Biochemist: What are the two sequences?

Structural biologist: The target is the bacterial Veg protein: MKNSLSEIRKKIEAHLGEKVRVRANKGRKKIEEKYGVLEETYPCLFTVKIVEAGHKVSYSYAELLTREVEVELCSTRQKIL

The starting design is a helical minibinder: SRERLKLVIALFAKMWMLALEDSPKIARKVIRLMRKYVNRLLNEDMSGKEFRRFVREMVKELNKVIKKVKNPEIAKQMRQAIKTFQKEVKKLQ

Predicted structure:
Amino acid sequence: MKNSLSEIRKKIEAHLGEKVRVRANKGRKKIEEKYGVLEETYPCLFTVKIVEAGHKVSYSYAELLTREVEVELCSTRQKIL
Amino acid sequence: SRERLKLVIALFAKMWMLALEDSPKIARKVIRLMRKYVNRLLNEDMSGKEFRRFVREMVKELNKVIKKVKNPEIAKQMRQAIKTFQKEVKKLQ
């Protein structure tokens, strides 16, 4: 578990500043899709600055592991996890 | 501020690691609270009074989660993490 989170954090860090599409399962069958720029990493979460509104949203690395959140690079269309 | 954000995130990181030792259900509750309060702090410019209210509300919600923790040693460590966080918050004032 901890090693996997460290690996995910490193992958996100490698792409800081890049534009991403984030797909998040919000529960109740709501899927949200947002475009933003990978901004910063922290021990258990990373932040994205949303391009439309300019506000920031956080996502946990745990949500990437469970695939409740998916992050795709806009430039290559490759998923980070 | 950035220092406020760092303290809140550090608290949630500790809470989440402890929650994982208890159950997936508790860990999901901690993640949900982390998103709620971190997102507010990322996007709101709070006065000192507003931040004190923010911390009070956040701690109340964390305590509700701790009451559902089955392992009393985990619950004790979670309460200690909150106490340590509150001491660090006071140093910022």

Biochemist: Where does the binder sit?

Structural biologist: Its first two helices lie against the target's strands, around Tyr42, Leu45, Thr47 and Lys56 to Tyr59, and reach the nearby helical residues Ala62 and Glu63. Every structure and binding effect here is a computed estimate, plausible perhaps, but never measured. Each mutant is compared with the parent sequence, meaning the best design so far.

Biochemist: What does p.Leu5Val/p.Val38Glu do to the binder?

Structural biologist: Predicted affinity is far lower. In the parent sequence, Leu5 in helix 1 grazes the target's Tyr42, and Val38 in helix 2 rests on the target's Leu45. The mutant has no reliable placement, so its contacts are unknown. A charge against leucine is probably costly, though shortening residue 5 could also contribute.

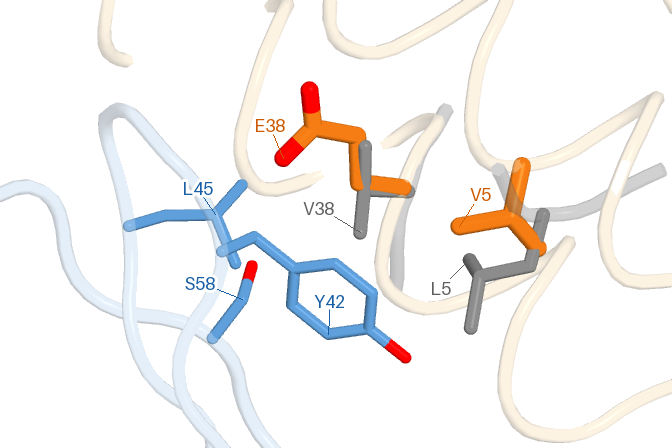
Binder edits p.Val38Glu/p.Leu5Val near target Tyr42, Leu45 and Ser58, with old side chains gray, new ones orange and target residues blue. Here and below, any dashes link polar atoms that lie close in one sampled model; the description keeps to bonds found in a majority of the models.

Biochemist: And p.Ile9Asn/p.Arg35Glu?

Structural biologist: It ranks far lower, with no dependable docking. Binder Ile9, in helix 1, covers target Tyr42 and Leu45, a greasy patch ill suited to asparagine. Binder Arg35, in helix 2, lies on target Tyr59 and forms a salt bridge with Glu63, despite the like charge of Lys26 nearby. Glutamate might repel Glu63, but either edit could be responsible.

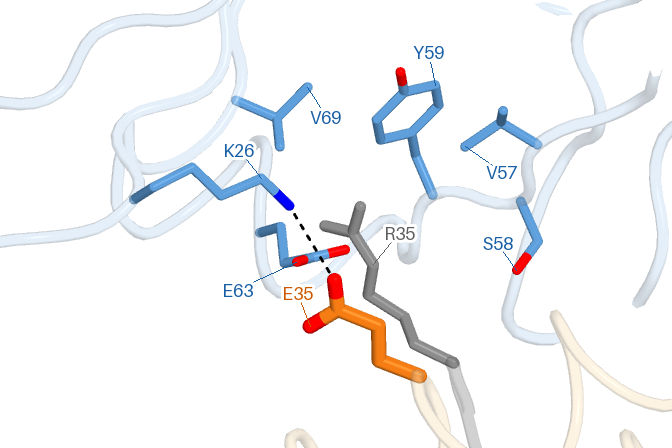
Binder edit p.Arg35Glu amid target Lys26, Ser58, Tyr59 and Glu63.

Biochemist: How about p.Met34Ile/p.Leu42Phe, both in helix 2?

Structural biologist: The pair is predicted to be strongly deleterious. Binder Met34 normally touches target Cys44 and Leu45, while Leu42 nestles against target Thr47 and Lys56. The complex becomes uncertain although both replacements are hydrophobic, which suggests that shape matters in at least one place.

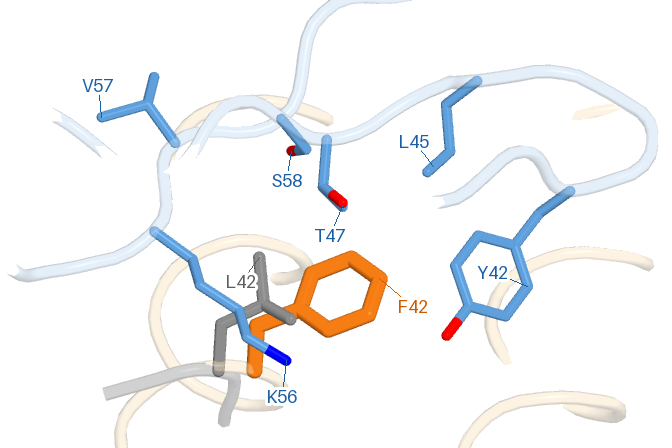
Binder edit p.Leu42Phe near target Leu45, Thr47 and Lys56.

Biochemist: What happens with p.Leu20Glu/p.Leu42Tyr?

Structural biologist: This is predicted to impair binding severely, and no clear arrangement emerges. Binder Leu20, in helix 1, has no lasting target contact, though a charge there could disturb the fold. Tyrosine at 42 may be too bulky for leucine's place against target Thr47 and Lys56.

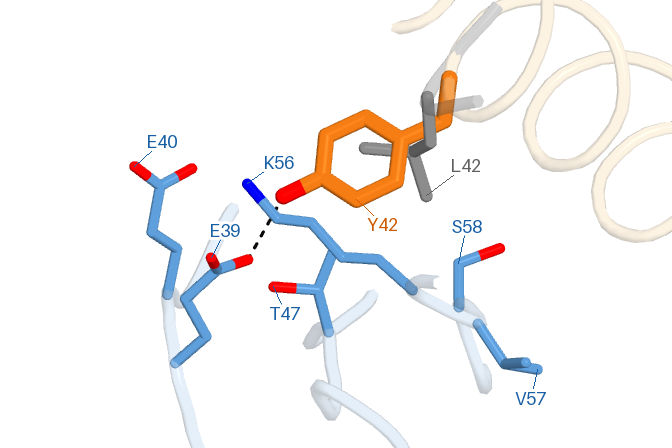
Binder edit p.Leu42Tyr beside target Glu40, Thr47 and Lys56.

Biochemist: And p.Met34Leu/p.Leu42Phe?

Structural biologist: Predicted affinity is much lower, without a trustworthy complex. Leucine avoids isoleucine's branch next to the backbone and generally suits helices better, yet the outcome matches. Suspicion falls on the shared Phe42, although methionine's flexible reach toward target Cys44 and Leu45 might matter too.

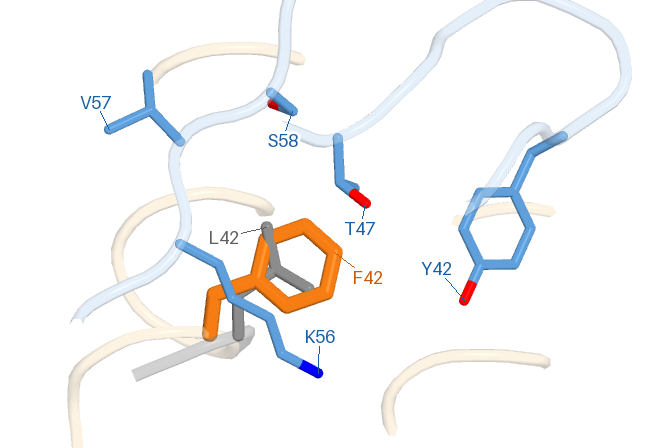
Binder edit p.Leu42Phe with target Tyr42, Thr47 and Lys56.

Biochemist: What about p.Arg2Ala/p.Leu42Tyr?

Structural biologist: That mutant ranks far lower too, and its position on the target is unresolved. Alanine cannot keep the salt bridge from binder Arg2, at the start of helix 1, to target Glu40. With a ring again at 42, however, the value of that bridge stays unknown.

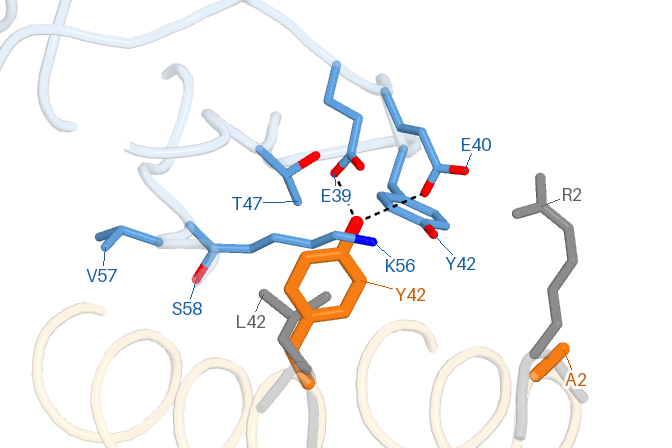
Binder edits p.Leu42Tyr/p.Arg2Ala near target Glu40, Thr47 and Lys56.

Biochemist: How does p.Ile9Leu/p.Trp16Phe fare, in helix 1?

Structural biologist: It is predicted to be highly deleterious. In the parent sequence, Ile9 fits against target Tyr42 and Leu45, and Trp16 against target Leu5 and Ala62. The mutant finds no convincing fit. Moving a branch or shrinking a ring could leave gaps, but the two effects cannot be separated.

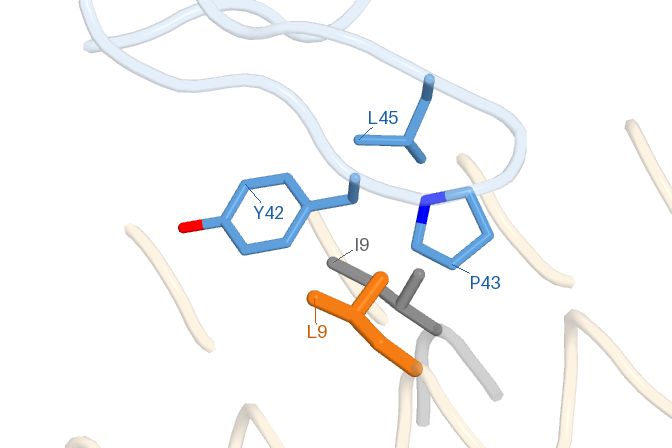
Binder edit p.Ile9Leu beside target Tyr42, Pro43 and Leu45.

Biochemist: And p.Leu11Phe, in the same helix?

Structural biologist: Predicted affinity is higher, so this becomes the parent sequence. Neither side chain makes steady contact with the target. Elsewhere, binder Arg35 gains a hydrogen bond to the target's Ser58 backbone and is no longer close to the positive Lys26. Phenylalanine may adjust how the binder's helices pack, but that is an inference.

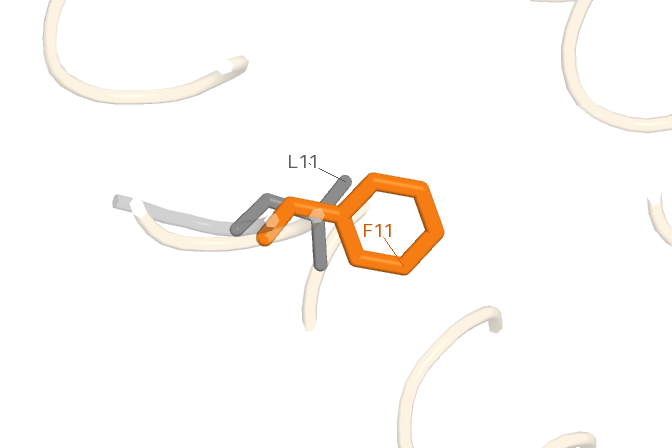
Binder edit p.Leu11Phe, with no target residue close enough to draw.

Biochemist: What does p.Leu42Phe do alone?

Structural biologist: It is predicted to impair binding severely. Leucine's fit against target Thr47 and Lys56 gives way to an uncertain complex, and this time a single edit suffices. A rigid ring probably crowds the strands, which would fit all the earlier phenylalanine and tyrosine mutants and leaves their partner edits unjudged.

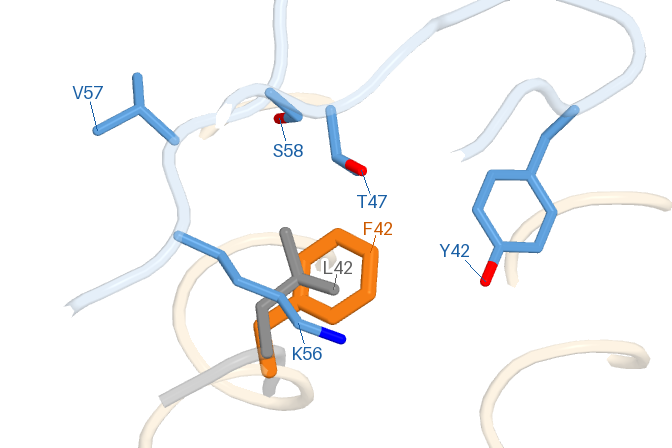
Binder edit p.Leu42Phe near target Thr47, Lys56 and Ser58.

Biochemist: And the neighbouring pair p.Val38Ser/p.Asn39Val?

Structural biologist: This mutant ranks much lower and cannot be placed reliably. Binder Val38 offers a nonpolar surface to target Leu45, while Asn39 hydrogen bonds to the side chain and backbone of target Ser58. Serine covers leucine poorly, and valine's side chain cannot hydrogen bond, so either mismatch could explain it.

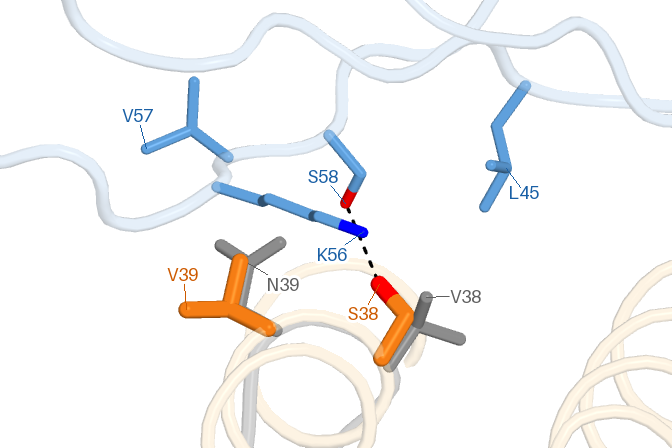
Binder edits p.Asn39Val/p.Val38Ser beside target Leu45, Val57 and Ser58.

Biochemist: What about p.Asn43Pro, late in helix 2?

Structural biologist: The edit is predicted to be strongly deleterious, leaving no credible docking. Binder Asn43 hydrogen bonds to the backbone of target Lys56. Proline has no polar side chain and lacks the backbone amide hydrogen a helix uses, so it may both lose that bond and distort the helix.

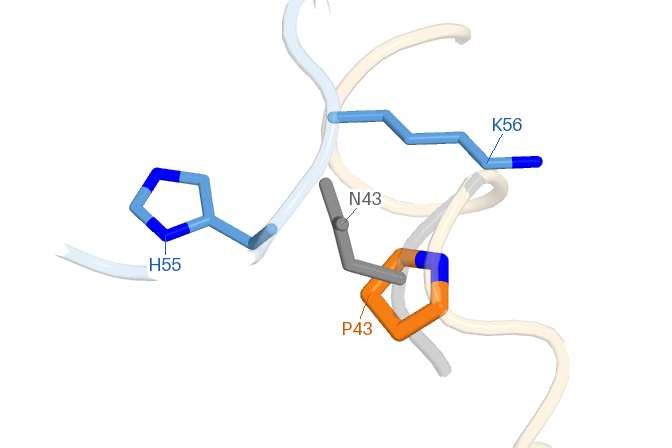
Binder edit p.Asn43Pro next to target His55 and Lys56.

Biochemist: How does p.Leu5Trp/p.Arg35Lys compare?

Structural biologist: Predicted affinity is far lower, and the binding geometry is unclear. Binder Leu5 now rests on target Tyr42, where tryptophan may not fit. Lysine keeps Arg35's charge but lacks its flat, multiply bonding tip, which engages target Ser58, Tyr59 and Glu63. Neither edit can be singled out.

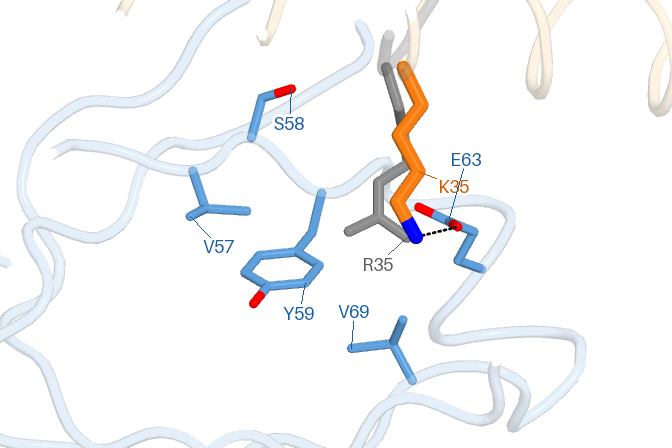
Binder edit p.Arg35Lys near target Ser58, Tyr59 and Glu63.

Biochemist: And p.Lys14Arg, in helix 1?

Structural biologist: It is predicted to be neutral and is not kept. The charge is preserved, and neither residue engages the target consistently, so little change makes sense.

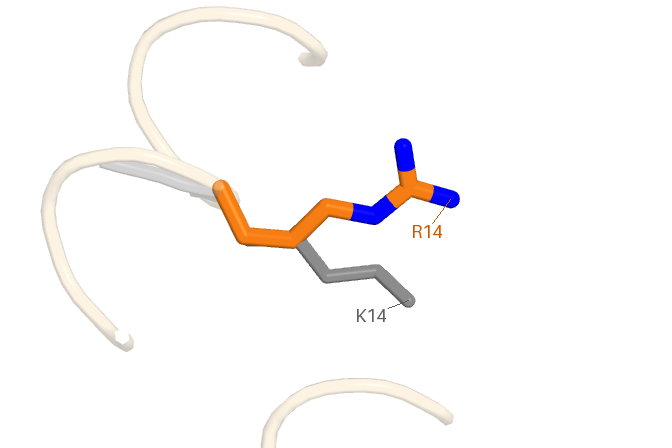
Binder edit p.Lys14Arg, with no target residue within drawing range.

Biochemist: What comes of p.Asn39Asp/p.Met46Phe?

Structural biologist: The pair is predicted to improve binding, and both edits enter the parent sequence. Binder Asp39 retains the hydrogen bonds to the side chain and backbone of target Ser58 and now also touches Val57. Unlike valine, aspartate preserves asparagine's shape and can accept hydrogen bonds. Residue 46, in the loop after helix 2, has no stable target contact either way, but could help indirectly, so the credit stays with the pair.

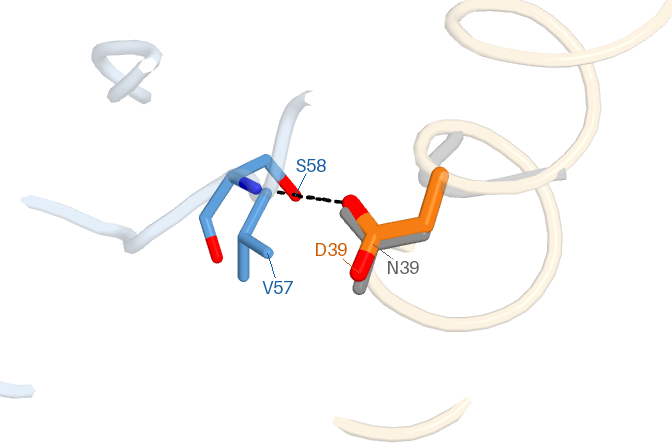
Binder edit p.Asn39Asp beside target Val57 and Ser58.

Biochemist: And p.Tyr37His/p.Glu61Asp?

Structural biologist: It ranks about the same, so the parent sequence stands. These binder positions, in helices 2 and 3, make no persistent target contact before or after, which may explain the tolerance.

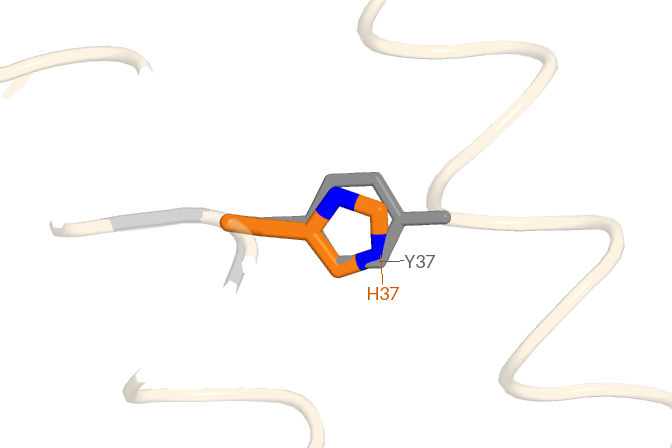
Binder edit p.Tyr37His, with no target residue near enough to show.

Biochemist: What does p.Lys29Leu/p.Arg35Tyr do, in helix 2?

Structural biologist: It is predicted to be beneficial, and both edits are kept. Binder Tyr35 gives up arginine's salt bridge to target Glu63 and its hydrogen bond to the Ser58 backbone. Instead it lies against Lys26, Ser58, Tyr59, Ser60 and Glu63, hydrogen bonding to Glu63 and to Ser60's side chain and backbone. A broad, flat group with a hydrogen bond donor seems to suit this spot, something arginine and tyrosine share and lysine and glutamate lack.

Elsewhere, binder Asp39 gains a salt bridge to target Lys26, Arg32 reaches target Gly27 and Asn43 reaches target His55, while Met34 loses touch with target Cys44. Binder residue 29 stays off the interface, yet leucine might help the helix, so tyrosine cannot take sole credit.

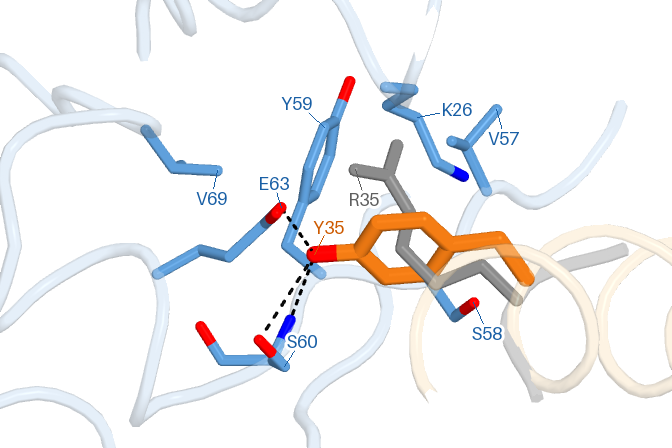
Binder edit p.Arg35Tyr among target Lys26, Ser58, Tyr59, Ser60 and Glu63.

Biochemist: Which design is best overall?

Structural biologist: That last one, carrying p.Leu11Phe/p.Lys29Leu/p.Arg35Tyr/p.Asn39Asp/p.Met46Phe. It ranks far higher than the start, and its predicted interface is confident: SRERLKLVIAFFAKMWMLALEDSPKIARLVIRLMYKYVDRLLNEDFSGKEFRRFVREMVKELNKVIKKVKNPEIAKQMRQAIKTFQKEVKKLQ

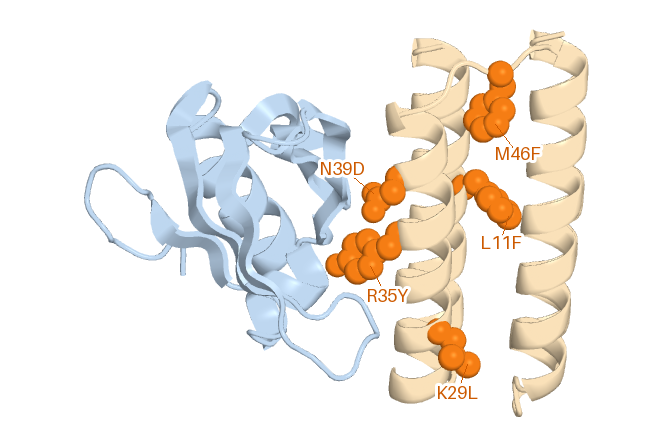
The whole final complex, with the target pale blue, the binder pale orange and side chains that differ from the start as orange spheres.

Biochemist: So what does this target want from a binder?

Structural biologist: The predictions favor closely fitted hydrophobic side chains beside a polar network. Binder Leu5, Ile9, Met34 and Val38 cover the target's Tyr42 and Leu45 patch, Ala13 meets target Cys44, and Trp16 meets target Met1, Leu5 and Ala62. Binder Leu42 fits against target Thr47 and Lys56.

On the polar side, they favor tyrosine at binder position 35 for target Ser60 and Glu63, aspartate at 39 for Ser58 and Lys26, and asparagine at 43 for the Lys56 backbone, with Arg2 pairing with target Glu40. Away from the interface, phenylalanine at 11 is favored too.

The clearest things to avoid are an aromatic ring at 42 and proline at 43. Polar residues at 9 or 38, valine at 39, lysine or glutamate at 35, and reshaped side chains at 5, 9 or 16 also look unfavorable, though that evidence comes only from paired edits.